Researcher: The target is demethylmenaquinone methyltransferase, with the sequence MKLHDRLFQATGMPDKSWWHALWPDPDGIVGELRIESGMTVVDLGCGDGYFTAAIARRLGPGRVIGLDLDPAMLEQAKAACDGNSNCDWLLGDAMELSRLIDSPVDYVWMANTFHGVPDKTALSKEVAAVLLPAARFAIVNWYPITREETLVLGQPRGPRTELRMSTEDTRAVVEPAGFRLERLVELPPYHYGAIFEKT

The starting binder is a nanobody, with the sequence QVQLVESGGGLVQAGGSLRLSCAASGSTSRVVVEGWYRQAPGKQRELVATINKQGELYYADSVKGRFTISRDNAKNTVYLQMNSLKPEDTAVYYCRHLLVYGAQPYHYWGQGTQVTVSS

This is the structural model for those sequences.
């Protein structure tokens, strides 16, 4: 199996210019999703580290572990987080998360990659296995709005319409893995955050 | 709650023009995308044009260059100016607002207005 096939092709990293136009304040987004100082956080499918750097800044004495299957993405993420001493990095498959993380964590963050996961409940079970009791799994997804309607810098952006998930779709695949939906967060204009608590 | 009322449809000869209006009543502060769709007999409803909160515009290829969507925020009204009309533009035209409330998208549709383009 080629590395490309393992990257959940439908979730490839978007062009940085329009992503930054959509989300000019990643620190605000991280704050909306209840990441708190002192936590140990996994950024699952961290990509180029756009959110990893913001998470690191919010954690103070806490730590973020950026995990991605693509070594080129991790190189970019390391560069984006240069100047933060609280970042750790793992090259690996998110579907094997429980084998990659030795100690339980406070929070798993998964932004804009969940919609492309082939077996979403199996991934969610891997997440549950690395979380402390009552700890959180947060997912940032696009609303199930047609791609043609989600314009950024004058162009349709994001995953194909058929890959987009309602909050109910997300709940239906995550909760069977040992979670309860705790909170839904509006992330304008086109996204929601779903915060799940491990039961 | 948003209620939408379309107006401005009718019968027109090919090459002619019509301007559709979509007046919204109720709170529009939660509106993310406003747009026009159309449905010809026996066909699926299709997107025609949209305008987002930032004022960015999208047009279906079949109408690009002939149709213009615009918005008057003071009147809570969205317009579709349709020029160089063709018989294949014959359809019921629907206004649609997409709102986000409680982290859920909601689609509000008007009743539709008939546009008939004769050859």
């Amino acid at each position: 199996m080629k590395l490309h096939d393992r990257l959940f092709q439908a979730t490839g990293m978007p062009d940085k210019s329009w992503w930054h136009a959509l989300w000019p304040d990643p620190d605000g987004i991280v704050g909306e999703l209840r990441i708190e100082s002192g936590m140990t956080v996994v950024d699952l499918g961290c990509g180029d580290g756009y959110f990893t750097a913001a998470i690191a800044r919010r954690l103070g004495p806490g730590r973020v572990i950026g995990l991605d299957l693509d070594p080129a993405m991790l190189e970019q993420a390391k560069a984006a987080c240069d100047g933060n001493s609280n970042c750790d990095w793992l090259l690996g498959d998110a579907m094997e998360l429980s084998r990659l993380i030795d100690s339980p964590v406070d929070y798993v963050w998964m932004a804009n990659t969940f919609h492309g996961v082939p077996d979403k409940t199996a991934l969610s079970k891997e997440v549950a296995a690395v979380l402390l009791p009552a700890a959180r799994f947060a997912i940032v997804n696009w609303y199930p709005i047609t791609r043609e309607e989600t314009l950024v810098l004058g162009q349709p952006r994001g995953p194909r319409t058929e890959l987009r998930m309602s909050t109910e779709d997300t709940r239906a695949v995550v909760e069977p893995a040992g979670f309860r939906l705790e909170r839904l967060v509006e992330l304008p204009p086109y996204h929601y955050g779903a915060i799940f608590e491990k039961t | 709650q948003v209620q939408l009322v379309e107006s401005g449809g009718g019968l027109v000869q090919a090459g002619g023009s019509l301007r559709l209006s979509c007046a919204a009543s109720g709170s529009t502060s939660r509106v993310v995308v406003e747009g026009w769709y159309r449905q010809a007999p026996g066909k699926q409803r299709e997107l025609v044009a949209t305008i987002n909160k930032q004022g960015e515009l999208y047009y279906a290829d079949s109408v690009k260059g002939r149709f213009t969507i615009s918005r008057d925020n003071a009147k809570n009204t969205v317009y579709l100016q349709m020029n160089s009309l063709k018989p294949e533009d014959t359809a019921v035209y629907y206004c649609r607002h997409l709102l986000v409330y409680g982290a859920q998208p909601y689609h509000y549709w008007g009743q539709g207005t008939q546009v008939t383009v004769s050859s």

Where do they meet?

Modeller: Mostly on the target's stretch from Tyr143 to Pro156, with Thr167, a strand carrying Leu184 and Glu186, and a loop carrying Pro189 and Tyr190. All three nanobody CDR loops and part of its framework take part. Numbering is sequential along each chain rather than by an antibody scheme, and every residue here numbered above 119 is the target's. Every structure and binding effect we discuss is a computational prediction, not a measurement.

Researcher: Each round is compared with the template, the best design so far. Does p.Tyr58His make the predicted association less stable?

Modeller: Yes, it becomes less stable, so the starting design remains the template. Tyr58 in CDR2 lies against the target's Glu148, Leu151 and Pro156. Histidine keeps Glu148 and Leu151 but loses Pro156, which suggests that the larger ring is needed to span this patch.

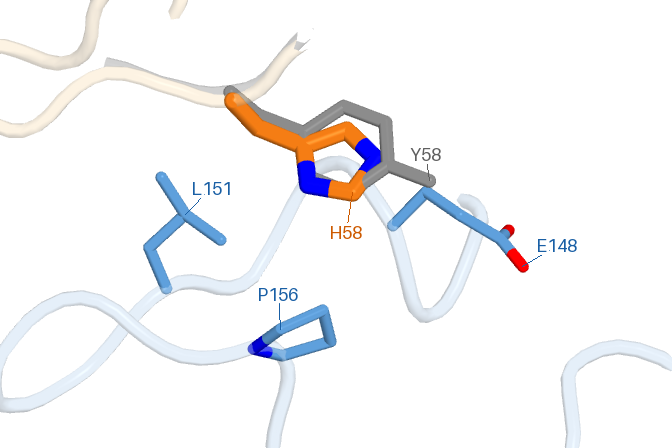
The p.Tyr58His substitution beside Glu148, Leu151 and Pro156, with the old side chain gray, the new one orange and target residues blue. Throughout, dashed lines are the polar contacts of just the one model drawn; only those that persist from model to model count as bonds in the text.

Researcher: Is predicted binding preserved, improved or reduced following p.Leu57Ile with p.Ala103Pro?

Modeller: Reduced. Position 57 in CDR2 only grazes Leu151 either way. Ala103 in CDR3 rests on Leu184 and makes a backbone hydrogen bond to Glu186. Proline, which has no backbone NH, gives up both and bonds to Thr167 instead, while the binder's Gln104 loses its own bond there. New CDR3 contacts with Tyr143 and Ile145 apparently do not compensate. Proline is the likelier cause, though neither substitution is isolated.

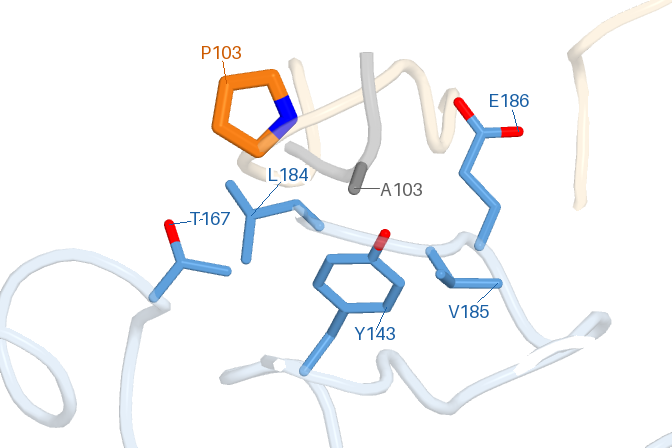
The p.Ala103Pro substitution with target Tyr143, Thr167, Leu184 and Glu186.

Researcher: Consider p.Arg30Val with p.Glu56Tyr. Does the pair raise, lower or preserve predicted binding?

Modeller: It lowers it sharply, and no reliable bound arrangement emerges. In the template, Arg30 in CDR1 forms a salt bridge with Glu186, while Glu56 in CDR2 touches Leu151 and hydrogen-bonds to the backbone of Leu153 and Gly154. Valine has no charge and tyrosine no carboxylate, so either could be responsible.

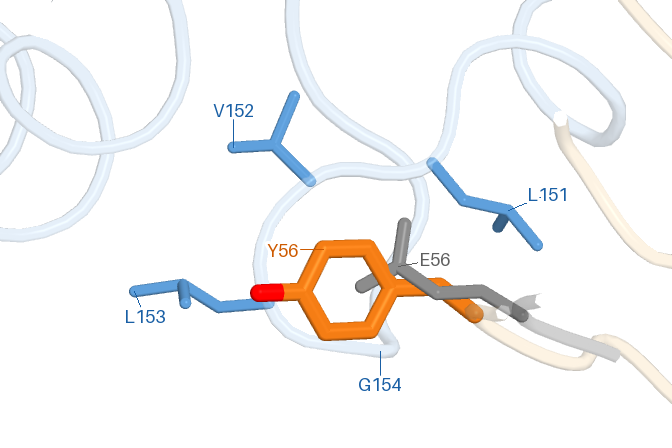
The p.Glu56Tyr substitution beside target residues Leu151 to Gly154.

Researcher: Does p.Arg30Asn make the modelled association less stable?

Modeller: Yes, much less stable. Asparagine is short and neutral, and the salt bridge to Glu186 gives way to no lasting contact. The binder's Val100 also comes away from Glu186. As a lone substitution, this points to arginine's charge and reach as important.

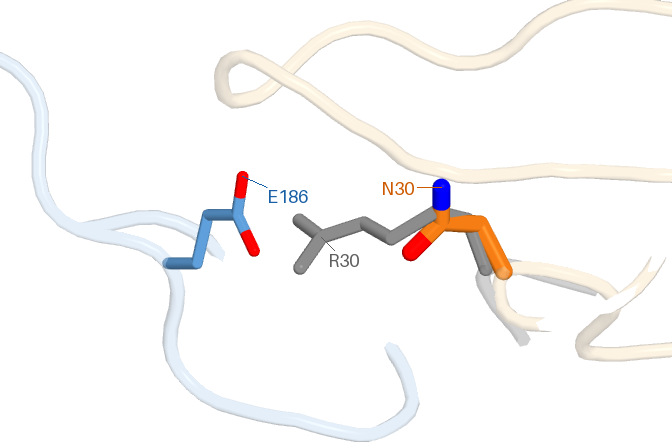
The p.Arg30Asn substitution and the target's Glu186.

Researcher: With p.Tyr101Pro and p.His107Tyr in CDR3, is expected binding preserved, improved or reduced?

Modeller: Greatly reduced, with no dependable placement on the target. Tyr101 only brushes Glu186 and His107 has no stable contact, so lost contacts explain little. Proline may distort the loop, but the tyrosine could also contribute.

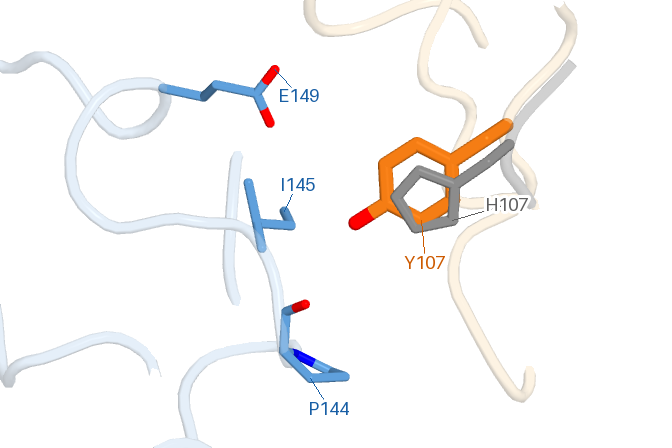
The p.His107Tyr substitution near target Pro144, Ile145 and Glu149.

Researcher: Consider p.Gly102Leu with p.Gln104Asn. Does that raise, lower or preserve computed binding?

Modeller: It lowers it considerably. Position 102 in CDR3 keeps its backbone bond to Glu186. The shorter Asn104 still hydrogen-bonds to Thr167 but no longer nestles against it. The binder's Pro105 gains Ile145, yet Val32 leaves Pro189 and Tyr190, and Val100 leaves Glu186. The loop may sit differently with a bulky residue replacing its flexible glycine.

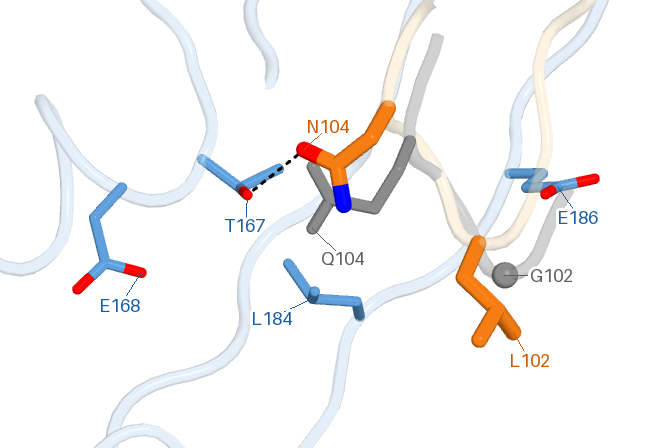
The p.Gly102Leu and p.Gln104Asn substitutions with target Thr167, Leu184 and Glu186.

Researcher: Do p.Val33Phe and p.Ala103Tyr make the predicted association less stable?

Modeller: Yes, by a wide margin. Phe33 in CDR1 touches Glu149 as valine does. Tyr103 spreads over Leu184, Val185 and Glu186, trading the bond with Glu186 for one to Leu184's backbone. Elsewhere the binder loses contacts from Val32 to Pro189, Asn52 to Tyr190 and Glu56 to Leu151. The added bulk may make local contacts at the expense of the overall fit.

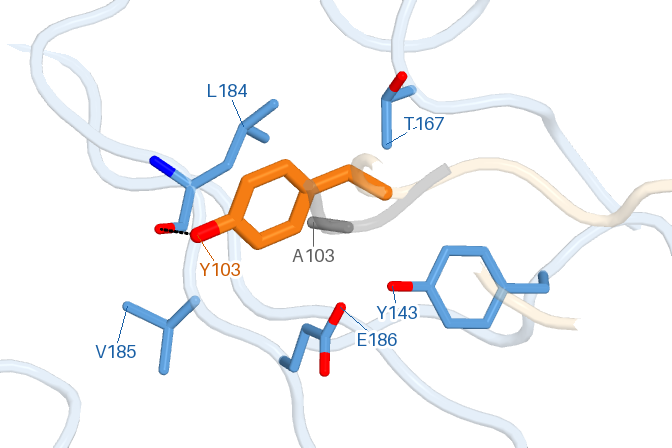
The p.Ala103Tyr substitution with target Tyr143, Thr167 and Leu184 to Glu186.

Researcher: Is predicted binding preserved, improved or reduced following p.His107Arg?

Modeller: Improved, and this becomes the template. Where histidine holds no consistent contact, arginine hydrogen-bonds to the backbone of Pro144, and the binder's Pro105 gains contact with Ile145. A long, positive hydrogen-bond donor plausibly suits a spot with an available backbone carbonyl and the acidic Glu149 nearby.

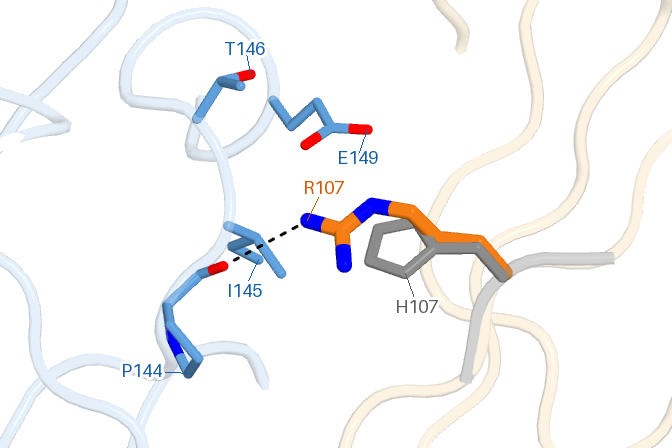
The p.His107Arg substitution beside target Pro144, Ile145, Thr146 and Glu149.

Researcher: Consider p.Arg96Gly with p.Leu98Asp. Is modelled binding raised, lowered or preserved?

Modeller: Lowered severely, and the binder finds no convincing position. In the template's CDR3, Arg96 forms a salt bridge with Glu149 and Leu98 lies against Ile145. The pair removes the positive charge and puts a negative one by a hydrophobic side chain near that glutamate. Both changes look unfavorable, but their shares are unknown.

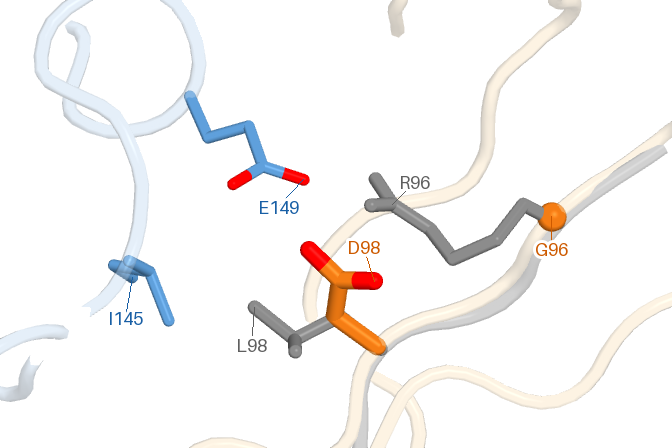
The p.Arg96Gly and p.Leu98Asp substitutions, laid onto the template's pose, with target Ile145 and Glu149.

Researcher: Do p.Arg30Gly and p.Val32His in CDR1 make the computed association less stable?

Modeller: Yes, far less stable, again without a trustworthy complex. Glycine cannot bridge to Glu186, and histidine puts a polar ring where valine meets Pro189 and Tyr190. Given the result with asparagine, losing Arg30 might be enough, so this says little about histidine.

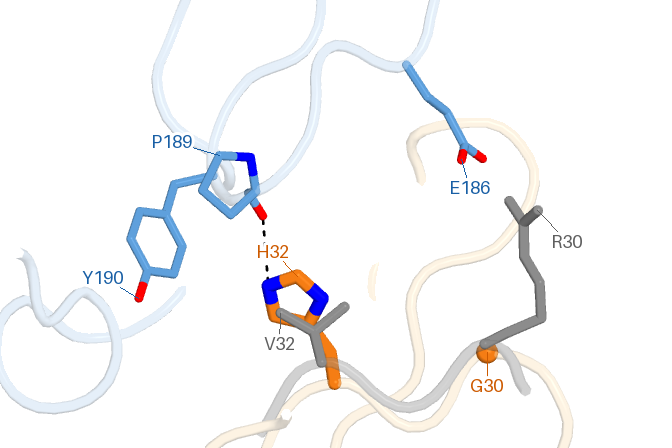
The p.Arg30Gly and p.Val32His substitutions with target Glu186, Pro189 and Tyr190.

Researcher: Following p.Thr28Leu with p.Leu57Thr, is expected binding preserved, improved or reduced?

Modeller: Improved, and both join Arg107 in the template. Position 28 in CDR1 has no lasting target contact before or after, and position 57 still only skims Leu151. The binder's Thr50 gains a hydrogen bond to Glu148's backbone, so the effect may be indirect, and neither substitution can take sole credit. In this template, Arg107 is modelled in a salt bridge with Glu149.

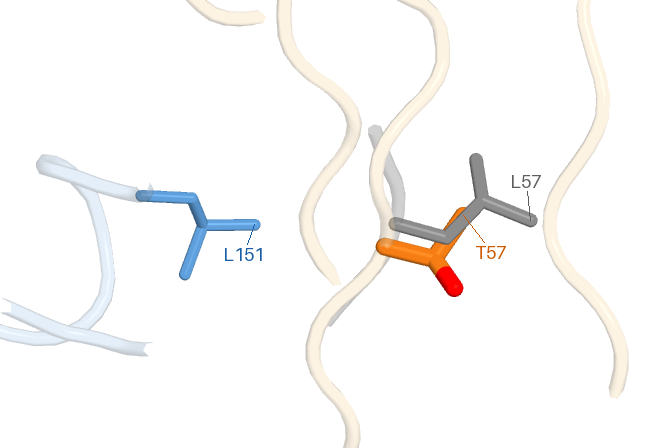
The p.Leu57Thr substitution beside the target's Leu151.

Researcher: Consider p.Val100Gly with p.Ala103Gly. Does the pair raise, lower or preserve predicted binding?

Modeller: It lowers it substantially. Val100 in CDR3 sits against Tyr143 and Glu186, and Ala103 holds Leu184 and Glu186. The glycines make only glancing contacts, and Thr50's bond to Glu148 disappears. Removing these side chains probably costs packing and leaves the loop floppier.

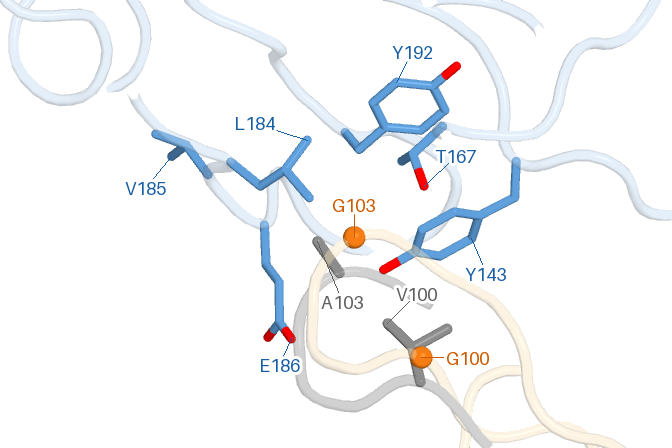
The p.Val100Gly and p.Ala103Gly substitutions with target Tyr143, Leu184, Glu186 and Tyr192.

Researcher: Do p.Ala103Pro and p.Gln104Arg make the modelled association less stable?

Modeller: Yes, markedly less stable. Proline again exchanges Leu184 and Glu186 for a backbone bond to Thr167. Arg104 loses glutamine's hydrogen bond and packing with Thr167 and merely grazes Tyr143. The binder's Val32, Thr50 and Val100 lose contacts too. Both proline variants pull position 103 off the target strand, which may explain part of each drop.

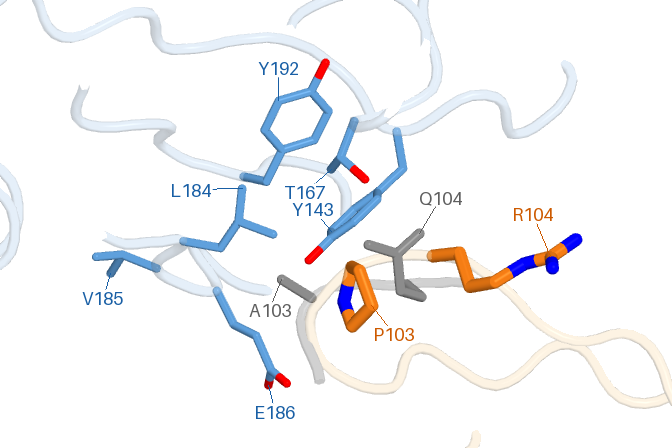
The p.Ala103Pro and p.Gln104Arg substitutions with target Tyr143, Thr167, Leu184 and Glu186.

Researcher: Is computed binding preserved, improved or reduced following p.Val32Asp with p.Leu98Ile?

Modeller: Reduced. Ile98 keeps leucine's contact with Ile145, but Asp32 lets go of Pro189 and Tyr190. The links from Thr50 to Glu148 and from Arg107 to Glu149 also go. A carboxylate is a poor match for those target rings, so aspartate is the likelier cause, though it is not tested alone.

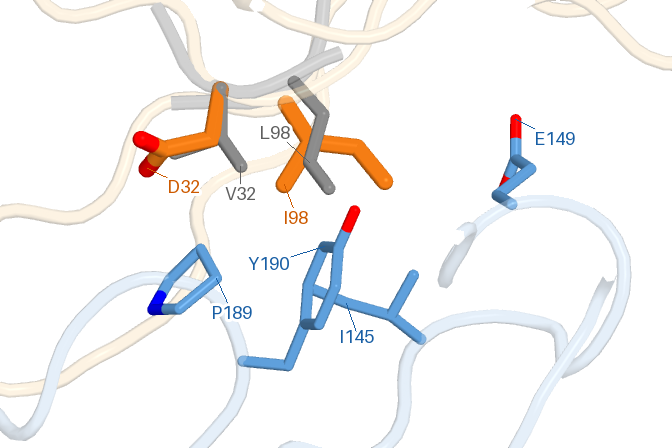
The p.Val32Asp and p.Leu98Ile substitutions with target Ile145, Glu149, Pro189 and Tyr190.

Researcher: Consider p.Val33Ile. Does it raise, lower or preserve expected binding?

Modeller: It lowers it greatly. Isoleucine touches Glu149 just as valine does, but the binder loses Thr50's bond to Glu148, Asn52's bond to the Leu151 backbone and Arg107's salt bridge with Glu149. The extra carbon may nudge these neighbors out of place in this template.

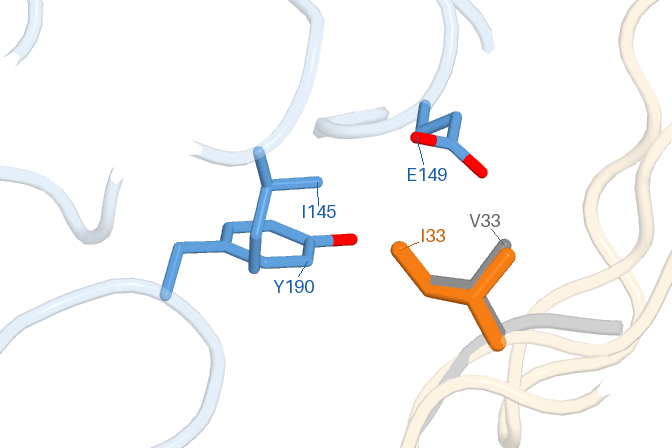
The p.Val33Ile substitution with target Ile145, Glu149 and Tyr190.

Researcher: Do p.Thr57Trp and p.Arg107Tyr make the predicted association less stable?

Modeller: Yes, much less stable. Despite its size, Trp57 makes only light contact with Leu151 and Gly154. Tyr107 gives up the Glu149 salt bridge and just brushes Pro144, Ile145 and Glu149. Thr50 loses its Glu148 bond and Pro105 leaves Ile145. This fits a preference for arginine at 107, although tryptophan may share the blame.

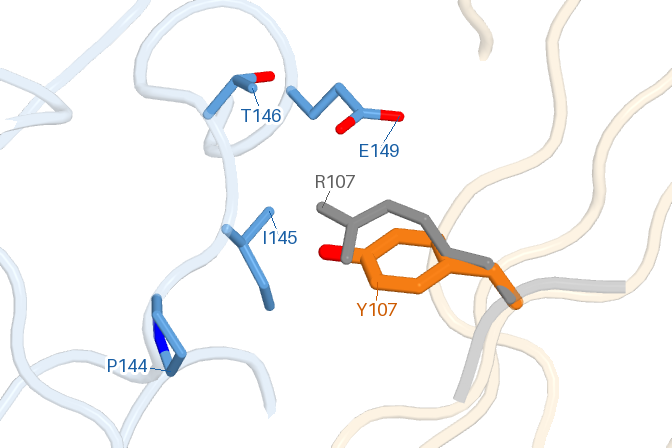
The p.Arg107Tyr substitution beside target Pro144, Ile145, Thr146 and Glu149.

Researcher: Is modelled binding preserved, improved or reduced following p.Val33Ile with p.Pro105Val?

Modeller: Improved, and both enter the template. Ile33 still touches Glu149, and Val105 in CDR3 covers Tyr143, Pro144 and Ile145 as proline does. The same bonds vanish as with Ile33 alone, while Thr50 now rests against Glu149. The contacts do not explain the reversal. Val105 makes the difference when Ile33 is present, perhaps by freeing the loop's backbone, but its effect alone is unknown.

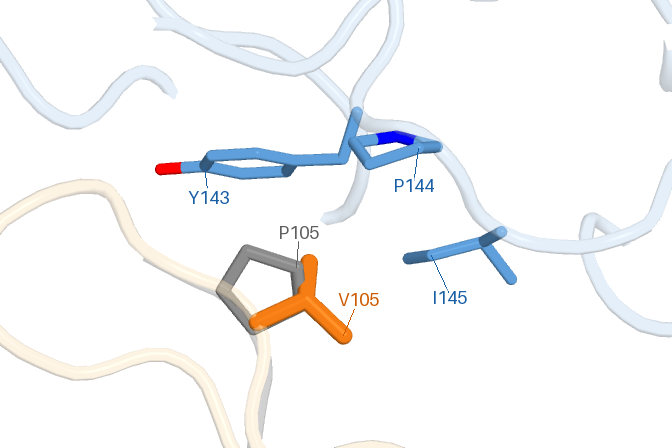
The p.Pro105Val substitution with target Tyr143, Pro144 and Ile145.

Researcher: Consider p.Ile33Tyr with p.Arg96Leu. Does that raise, lower or preserve predicted binding?

Modeller: It lowers it steeply. Tyr33 stays against Glu149, but Leu96 scarcely reaches it and cannot form the salt bridge. The binder gains hydrogen bonds to Leu151, Tyr143 and Thr167, while losing packing on Glu148, Glu149 and Leu184. The missing charge is a plausible cause, as is crowding by the ring.

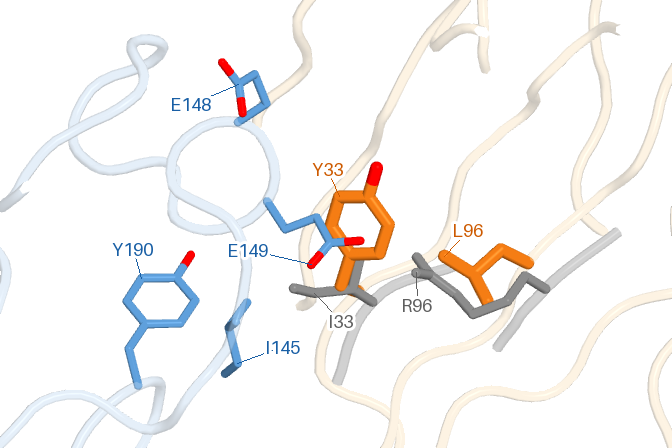
The p.Ile33Tyr and p.Arg96Leu substitutions with target Ile145, Glu148, Glu149 and Tyr190.

Researcher: Which design is best overall?

Modeller: The template carrying p.Thr28Leu, p.Val33Ile, p.Leu57Thr, p.Pro105Val and p.His107Arg. It is predicted to bind far better than the start, with a confidently modelled interface in which Arg107 bonds to Pro144's backbone. Its sequence is QVQLVESGGGLVQAGGSLRLSCAASGSLSRVVIEGWYRQAPGKQRELVATINKQGETYYADSVKGRFTISRDNAKNTVYLQMNSLKPEDTAVYYCRHLLVYGAQVYRYWGQGTQVTVSS

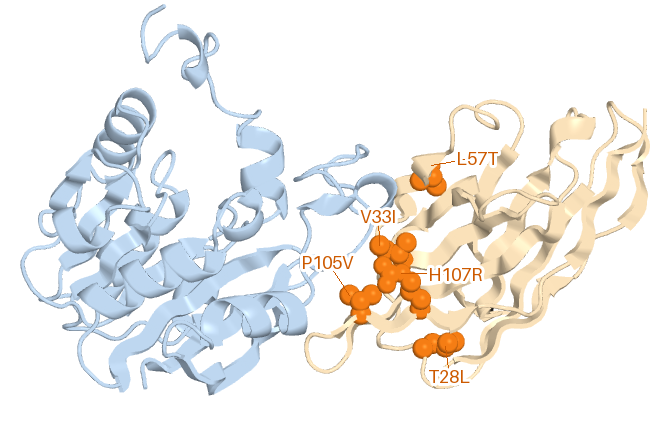
The final complex, with the target pale blue, the binder pale orange and side chains that differ from the start as orange spheres.

Researcher: What does this target want from a binder?

Modeller: The predictions favor positive partners for its glutamates: Arg30 for Glu186 and Arg96 for Glu149, which also takes a hydrogen bond from the framework's Tyr37. Arg107 adds a long donor by Pro144. The target's Tyr143 to Ile145 stretch suits the aliphatic Leu98, Val100 and Val105, and its Leu151 and Pro156 suit the full ring of Tyr58. The favored designs keep Gly102 and Ala103 with their backbones bonded to Glu186, Gln104 at Thr167, and Glu56 bonded to the backbone of Leu153 and Gly154. Position 33 depends on context, with isoleucine favored only alongside Val105.

The predictions argue against removing those arginines, placing acids at 32 or 98, putting aromatic rings at 33, or giving 103 a proline, glycine or bulky ring. Most of those warnings come from paired substitutions, so they are less certain than the evidence for Arg30, Tyr58 and Arg107.